Designing an antibody against an MmcQ/YjbR family DNA-binding protein

The binder covers a surface of loops and neighbouring strands, where aromatic and aliphatic side chains lie among charged ones. The target is an MmcQ/YjbR family DNA-binding protein from Actinomycetes, and the binder is an antibody Fv. All structures and effects described here come from computational prediction, not measurement.

Target sequence: MSAAGDRLQDTARKTALSLPDVSHSRPFTPRLDVYKVADKVFLIVTDDPDEQIITVKCEPEHARALERGYASITPGRYLDKRHWISLGPGRGITKQLINDAVEHSYDLVVDG

Starting design: VH: QVQLVQSGAEVRKPGASVKVSCKASGDTFSDQIYSWVRQAPGQGLEWMGSILPRYGDPAYAQKFQGRVTITADESTSTAYMELSSLRSEDTAIYYCARFDPADEVFDSWGKGTLVTVSS VL: DIQMTQSPSTLSASIGDRVTITCRASEGIRSTLAWYQQKPGKAPKLLIYKADSLESGAPSRFSGSGSGTDFTLTISSLQPDDFATYYCQQSKDLPYTFGGGTKLEIK

This is the structural model for those sequences.
């Protein structure tokens, strides 16, 4: 685990919990903390000290752009790889990028 | 896309244990969630538990807690379910299925393994 | 546990008929509902997720509707391949639970 990974995940959790009507639980494994709004998943925080990632919903074209632009952004783990991305700590993974990714995922789930 | 190949039918006596295997085709086995769902003859479907192989920490339905053990072997891309202290009411087809955690559905299924428990 | 009640338990219909199958949850589940088709001797197959989203590869004659506690699976024009048992599944709370099934038979 790393300080950058801790900051990534802490930022994501704080942002998610600041949004309306968010709940979270660990419904299928203690390693995945799953955040929901209106019973729909928008954020998964992976409790793995060796690989600290978050997973969020993303529009397919935007997801491809992020995957091309950031080494630490990959197709979504556990999920439909077209509509989900995973973010790890790395170059360019700023607090603003993390906040924007979480908020965008929330908006996609609420509006969808 | 993922294919799930299950082990063959089993016959057991009450009080015994059975272990069913589910081999997944694909290079992402460790990062997919695999679940076990059973179906008694002429009955509906019942979720038993799930595992994410990378971590090896399964989740169980409380009804089966203490009797079921779900494991995974990353080197062979195979998930396992072991049910102990078998009773006649455990006679069922045991399915493995891939679980999608975003939509919370079972989107790929094995063909099932019949386990018969009889005296 | 959230109980899922399907009706009818058996439905007889002819090719070309419009068919509806219902599922009722014991408490509100919003839209966290899926539909599965199962043919004799086969595993279940996902048809509908999130109450109304058609799974890739499923025929367009299948549709789902509903939210809260009352849900419907509709087949717009019944085909021979559609004679099967249909199950609903809720995903709001653990344990995930299934309805008792609706067997769709040829009339």
């Amino acid at each position: 685990m790393s300080a950058a990974g801790d900051r990534l995940q802490d930022t994501a959790r704080k942002t998610a919990l600041s949004l309306p009507d968010v709940s979270h639980s660990r419904p299928f494994t203690p390693r995945l903390d799953v955040y929901k709004v209106a019973d729909k998943v928008f954020l998964i925080v992976t409790d793995d000290p060796d690989e600290q990632i978050i997973t969020v919903k993303c529009e397919p074209e935007h997801a491809r752009a992020l995957e091309r632009g950031y080494a630490s952004i990959t197709p979504g783990r556990y999920l439909d790889k077209r509509h989900w991305i995973s973010l790890g700590p790395g170059r360019g993974i700023t607090k603003q990028l993390i906040n924007d990714a979480v908020e965008h995922s929330y908006d996609l789930v609420v509006d969808g | 896309q993922v294919q799930l190949v299950q082990s063959g039918a089993e016959v057991r006596k009450p009080g015994a244990s059975v272990k069913v295997s589910c081999k997944a085709s694909g290079d992402t086995f460790s990062d997919q969630i695999y679940s076990w769902v059973r179906q008694a003859p002429g009955q509906g479907l019942e979720w038993m538990g799930s595992i994410l192989p990378r971590y090896g920490d399964p989740a169980y339905a409380q009804k089966f807690q203490g009797r079921v053990t779900i494991t995974a072997d990353e080197s062979t891309s195979t998930a396992y379910m072991e049910l102990s202290s078998l009773r006649s009411e455990d006679t069922a087809i045991y399915y493995c299925a891939r679980f999608d955690p975003a939509d919370e559905v079972f989107d790929s299924w094995g063909k099932g393994t019949l386990v018969t428990v009889s005296s | 546990d959230i109980q899922m009640t399907q009706s009818p338990s058996t439905l007889s219909a002819s090719i070309g008929d419009r068919v509806t199958i219902t599922c009722r949850a014991s408490e509100g589940i919003r839209s966290t509902l899926a539909w599965y088709q199962q043919k004799p001797g086969k595993a279940p197959k996902l048809l509908i997720y999130k109450a109304d989203s058609l799974e890739s590869g499923a025929p367009s004659r299948f549709s789902g509707s509903g939210s809260g506690t009352d849900f419907t699976l509709t087949i717009s024009s019944l085909q021979p391949d559609d004679f099967a048992t249909y199950y609903c599944q809720q995903s709001k709370d653990l344990p995930y639970t299934f309805g008792g099934g609706t067997k769709l038979e040829i009339k």

Residues are numbered sequentially along each chain, not by an antibody numbering scheme. Each round starts from the best design so far.

1. Q: Is heavy-chain Y55F + light-chain I29V + T32I + Y96M worth pursuing for binding? A: No, it is predicted to bind far worse than the start. Heavy-chain Y55 in CDR-H2 lies against target R31, T46 and D48 and hydrogen-bonds to D48, and phenylalanine lacks its hydroxyl. Light-chain T32 rests on target D39, while light-chain I29 and Y96 only graze the target. The variant cannot be placed reliably, so the lost hydroxyl is just one possible cause.

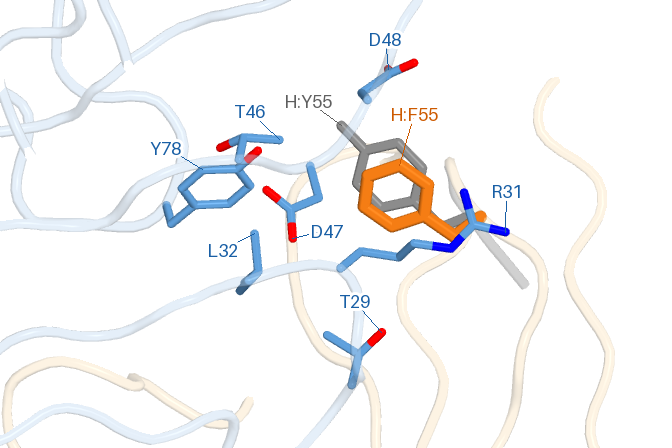
Heavy-chain Y55F is shown with the old side chain gray, the new one orange, and target residues including R31, T46 and D48 blue. In every panel, a dashed line is a polar contact in that particular model; a bond that most other predictions lack is treated as absent in the text.

2. Q: Does the light-chain R30S variant lose affinity for the target? A: No, it gains predicted affinity and is carried forward. In CDR-L1, the arginine lies against target A38 and D39 and forms a salt bridge with D39, whereas serine simply rests on D39. Elsewhere, heavy-chain D31 gains a backbone hydrogen bond with target Y78, heavy-chain R98 meets target D80, and light-chain E55 pairs with target K81. The shorter side chain may let the antibody settle in a way that repays the lost salt bridge.

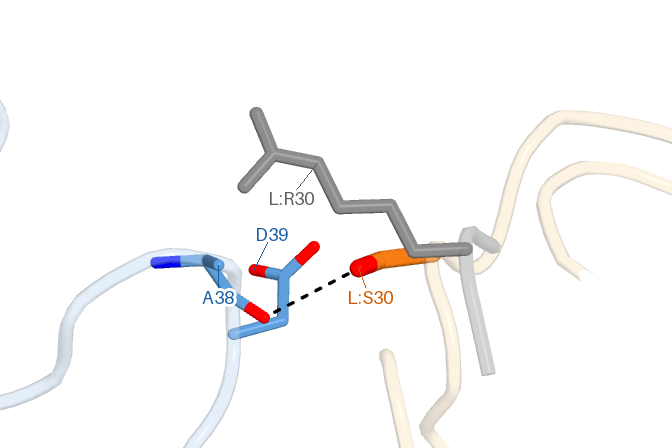
Light-chain R30S is shown beside target A38 and D39.

3. Q: Is heavy-chain T28D + Y55W + P101M + light-chain L94Y beneficial, detrimental or neutral? A: Beneficial in the prediction, and the whole set is kept. Heavy-chain position 28 in CDR-H1, previously without a stable contact, forms a salt bridge with target K81. Heavy-chain W55 keeps the hydrogen bond to target D48 and extends its larger ring to L32, T46 and Y78. In CDR-H3, heavy-chain M101 meets target F28, L32 and Y78, where proline meets Y78 and L79. In CDR-L3, light-chain Y94 trades a glancing touch on target P27 for packing against F28 and a hydrogen bond to its backbone. Fuller cover of this nonpolar patch probably outweighs the contacts lost by heavy-chain D31 and L52, though no single substitution can take the credit.

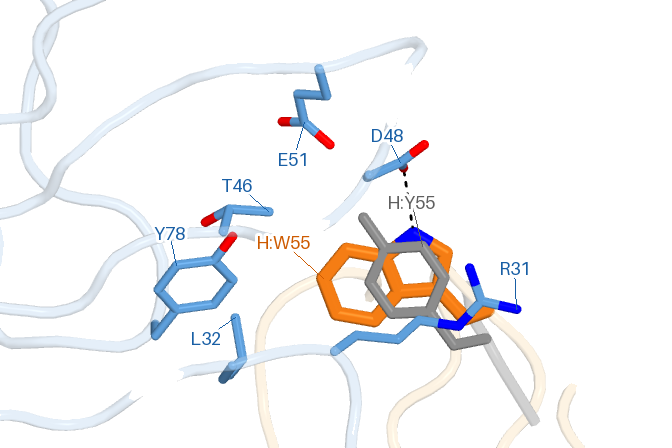
Heavy-chain Y55W is shown among target R31, L32, T46, D48 and Y78.

4. Q: Would heavy-chain L52V outcompete the best design so far? A: No, it is expected to lose by a wide margin. This CDR-H2 leucine only brushes target T29 and L32, and valine makes no lasting contact. However, heavy-chain M101 also leaves target F28 and Y78 for I44, and light-chain S31 loses its hydrogen bond to target D39. The leucine may matter mainly by holding neighbouring loops in place.

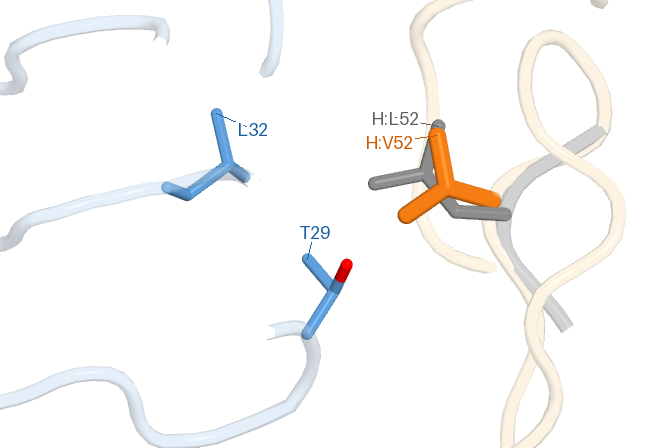
Heavy-chain L52V is shown with target T29 and L32.

5. Q: Does heavy-chain R54S strengthen binding? A: No, predicted binding gets much weaker. Locally the change looks attractive, since this CDR-H2 arginine sits near the like charge of target R77 and serine hydrogen-bonds to it instead. Yet neighbouring heavy-chain W55 loses its hydrogen bond to target D48 and its contact with L32 and Y78. The seating of the tryptophan seems to matter more than relief of the repulsion.

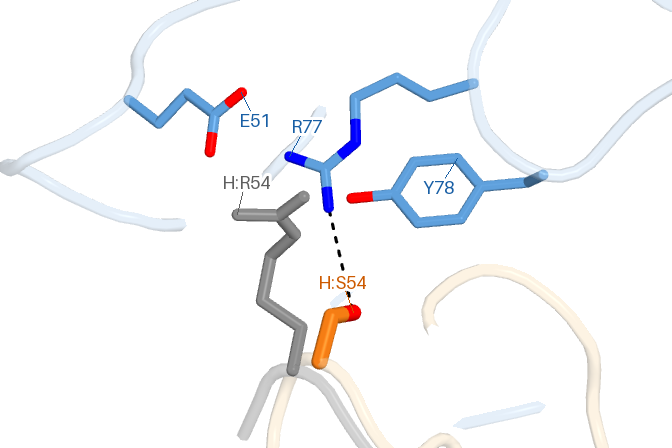
Heavy-chain R54S is shown with target E51, R77 and Y78.

6. Q: Does heavy-chain R54H + M101R + light-chain S30Y + S31A reduce binding? A: Yes, modelled binding falls sharply. Before the change, heavy-chain M101 lies against target F28, L32 and Y78, and both light-chain serines hydrogen-bond to target D39. Putting a charge into that nonpolar patch could be costly, as could replacing the serines or heavy-chain R54. With no dependable model of the complex, these remain guesses.

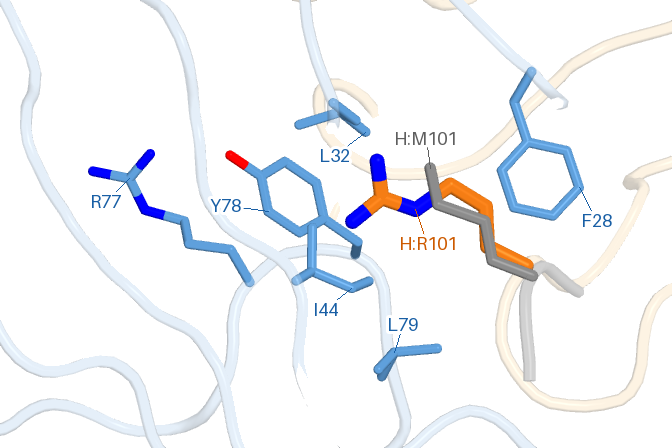
Heavy-chain M101R is laid onto the earlier design's pose, near target F28, L32, Y78 and L79.

7. Q: Is heavy-chain W55Y + D57S + F99N + light-chain S30L worth pursuing? A: No, it is computed to bind worse. Heavy-chain Y55 still bonds to target D48 but no longer reaches T46 or Y78. Heavy-chain S57 gives up a salt bridge with target R31, and heavy-chain N99 loses the aromatic contact with target F28. Light-chain L30 lies against target A38 and D39 without serine's hydrogen bond. Any of these losses could contribute.

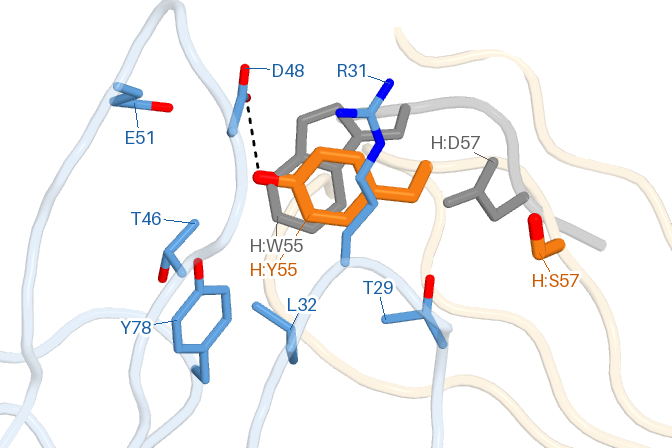
Heavy-chain W55Y + D57S is shown with target T29, R31, L32, D48 and Y78.

8. Q: Does heavy-chain I33V + L52E + light-chain S30D + S31T lose affinity? A: Yes, the predicted loss is large, and no trustworthy binding arrangement emerges. Light-chain D30 puts an acid where serine hydrogen-bonds to acidic target D39, which may cause repulsion, and light-chain T31 alters the adjoining bonding partner. Heavy-chain E52 brings charge to a position near target L32, and heavy-chain V33 shortens a side chain resting on target F28. Their effects cannot be separated here.

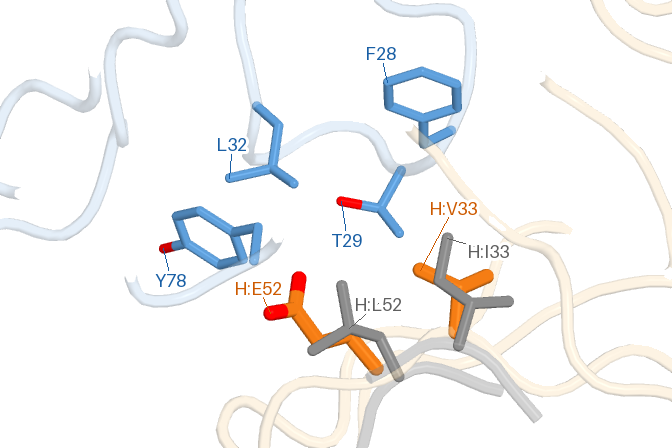
Heavy-chain I33V + L52E is shown with target F28, T29, L32 and Y78.

9. Q: Which label fits heavy-chain I33V alone: beneficial, detrimental or neutral? A: Detrimental, according to the prediction. This CDR-H1 residue still touches target F28, perhaps less snugly with a carbon fewer. Farther away, light-chain Y94 gains contact with target P27, while light-chain S31 loses its hydrogen bond to target D39. The contacts offer no clear explanation.

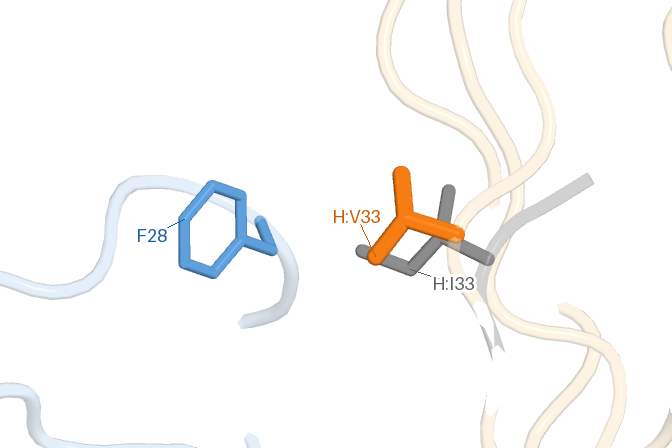
Heavy-chain I33V is shown beside target F28.

10. Q: Would heavy-chain D31S + L52D + M101P + light-chain S30I outcompete the best design so far? A: No, it is predicted to fall far behind. It removes the heavy-chain aspartate that pairs with target R77, the heavy-chain methionine covering target F28, L32 and Y78, and a light-chain hydroxyl near target D39. It also puts a charge in place of heavy-chain L52. The variant's position on the target is too uncertain to tell which matters most.

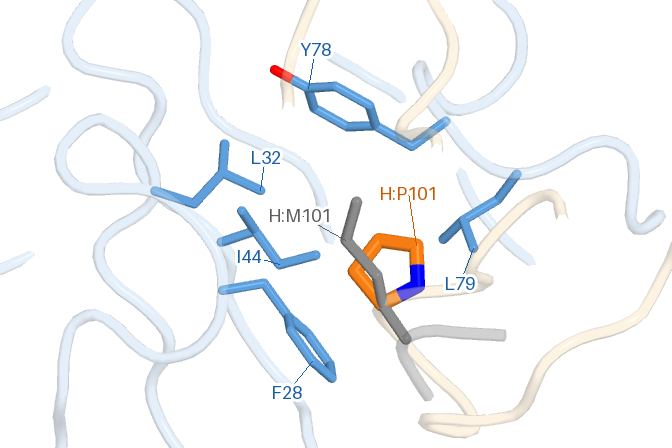
Heavy-chain M101P is shown among target F28, L32, I44, Y78 and L79.

11. Q: Does light-chain S31K strengthen binding? A: No, predicted binding stays about the same, and serine is retained. The serine hydrogen-bonds to target D39, whereas lysine only skims it and forms no salt bridge despite the opposite charge. This hydrogen bond appears dispensable, so its loss is unlikely to explain rounds 4 and 9 by itself.

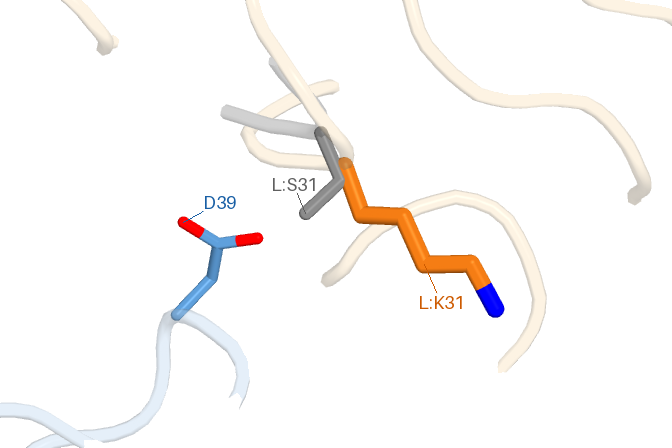
Light-chain S31K is shown beside target D39.

12. Q: Does heavy-chain I33L + P58T reduce binding? A: No, it increases predicted binding, and both substitutions are kept. Heavy-chain L33 rests on target F28 just as isoleucine does, and heavy-chain position 58 in CDR-H2 has no stable target contact before or after. Leucine's branching may suit the ring better, or losing proline may relax the loop. The contacts do not settle which.

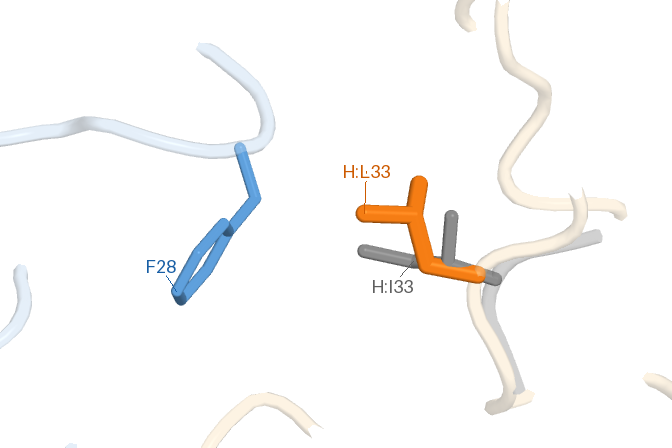
Heavy-chain I33L is shown beside target F28.

13. Q: Is light-chain T32I + K92N worth pursuing? A: Not for binding, which is essentially unchanged in the model, so the pair is not kept. Light-chain position 32 goes from grazing target K36 to lying against D39, and light-chain position 92 has no lasting contact either way. Light-chain K50 is no longer near the like charge of target K36, with no evident net benefit.

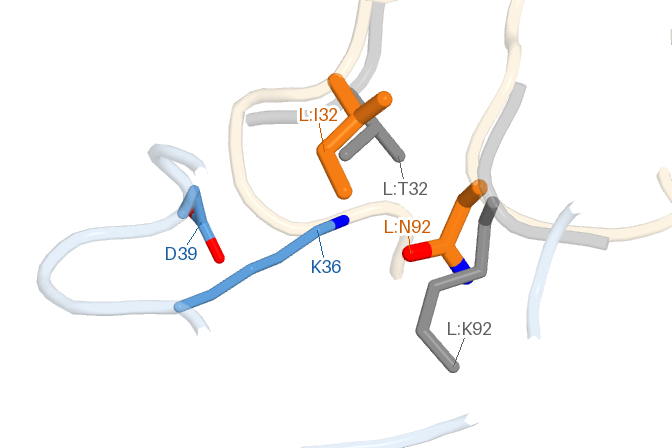
Light-chain T32I + K92N is shown with target K36 and D39.

14. Q: Does heavy-chain D28E + D31G + R54F + light-chain Y96L lose affinity? A: Yes, predicted affinity drops steeply. Heavy-chain E28 loses the salt bridge with target K81 and approaches acidic D80, while heavy-chain G31 loses the salt bridge with target R77. Heavy-chain F54 lies against target R77, but heavy-chain W55 loses its bond to target D48, as in round 5. Light-chain L96 gives up a faint contact, and heavy-chain M101 leaves target L32. The broken charge pairs are plausible causes, though neither is tested alone.

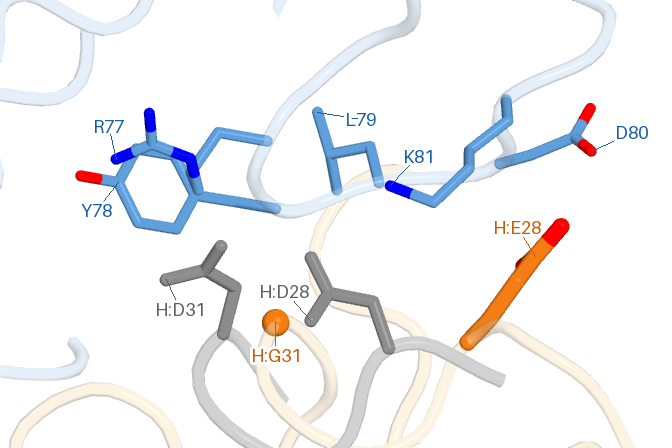
Heavy-chain D28E + D31G is shown with target R77, Y78, L79, D80 and K81.

15. Q: Is light-chain T32I alone beneficial, detrimental or neutral? A: Neutral for predicted binding, so threonine stays. Isoleucine again exchanges a slight touch on target K36 for contact with D39, while light-chain S30 loses its hydrogen bond to that aspartate. A nonpolar side chain probably gains little against a carboxylate. This also suggests that T32I alone does not account for round 1, although the surrounding design differs.

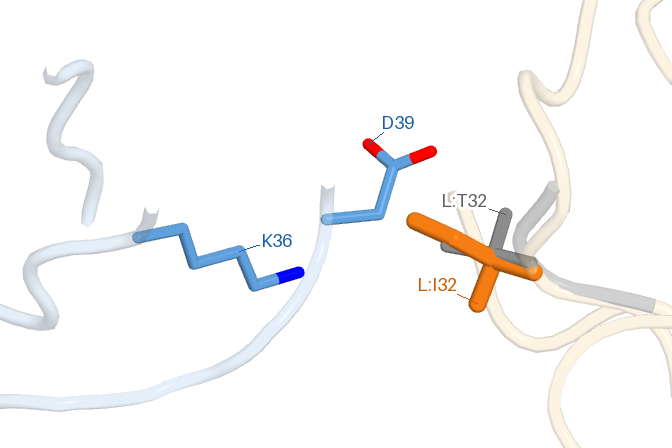
Light-chain T32I is shown with target K36 and D39.

The best design overall comes from round 12 and carries heavy-chain T28D + I33L + Y55W + P58T + P101M and light-chain R30S + L94Y. It is predicted to bind far better than the start, with a confidently modelled interface.

Final design: VH: QVQLVQSGAEVRKPGASVKVSCKASGDDFSDQLYSWVRQAPGQGLEWMGSILPRWGDTAYAQKFQGRVTITADESTSTAYMELSSLRSEDTAIYYCARFDMADEVFDSWGKGTLVTVSS VL: DIQMTQSPSTLSASIGDRVTITCRASEGISSTLAWYQQKPGKAPKLLIYKADSLESGAPSRFSGSGSGTDFTLTISSLQPDDFATYYCQQSKDYPYTFGGGTKLEIK

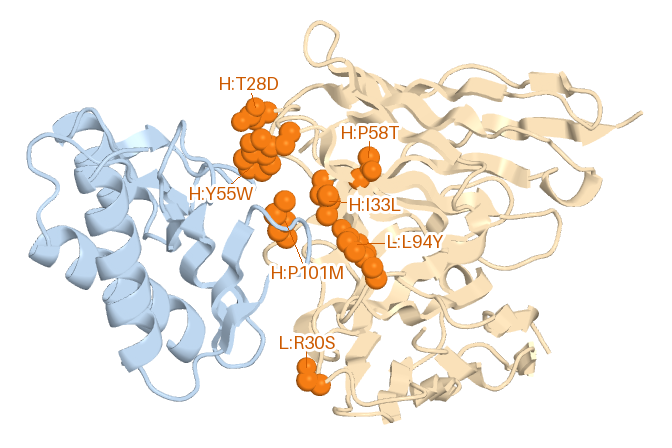
The whole final complex is shown with the target pale blue, the binder pale orange, and side chains that differ from the start as orange spheres.

The predictions favor a binder that covers target F28, L32 and Y78 with large nonpolar or aromatic side chains: heavy-chain L33, W55, F99 and M101, and light-chain Y94. The tryptophan and tyrosine also hydrogen-bond to target D48 and the F28 backbone, respectively. Around this core, acidic heavy-chain D28, D31, D57 and E104 pair with target K81, R77, R31 and K36, in that order. Near target D39, a small polar serine is favored over arginine at light-chain position 30, while light-chain positions 31 and 32 tolerate the single substitutions tried.

The predictions argue against shortening heavy-chain positions 33 and 52 to valine, and for keeping heavy-chain R54 despite its like-charged neighbour. Less certainly, because the evidence comes from combined substitutions, they disfavor adding charge at heavy-chain positions 52 and 101 or removing the acids around the core.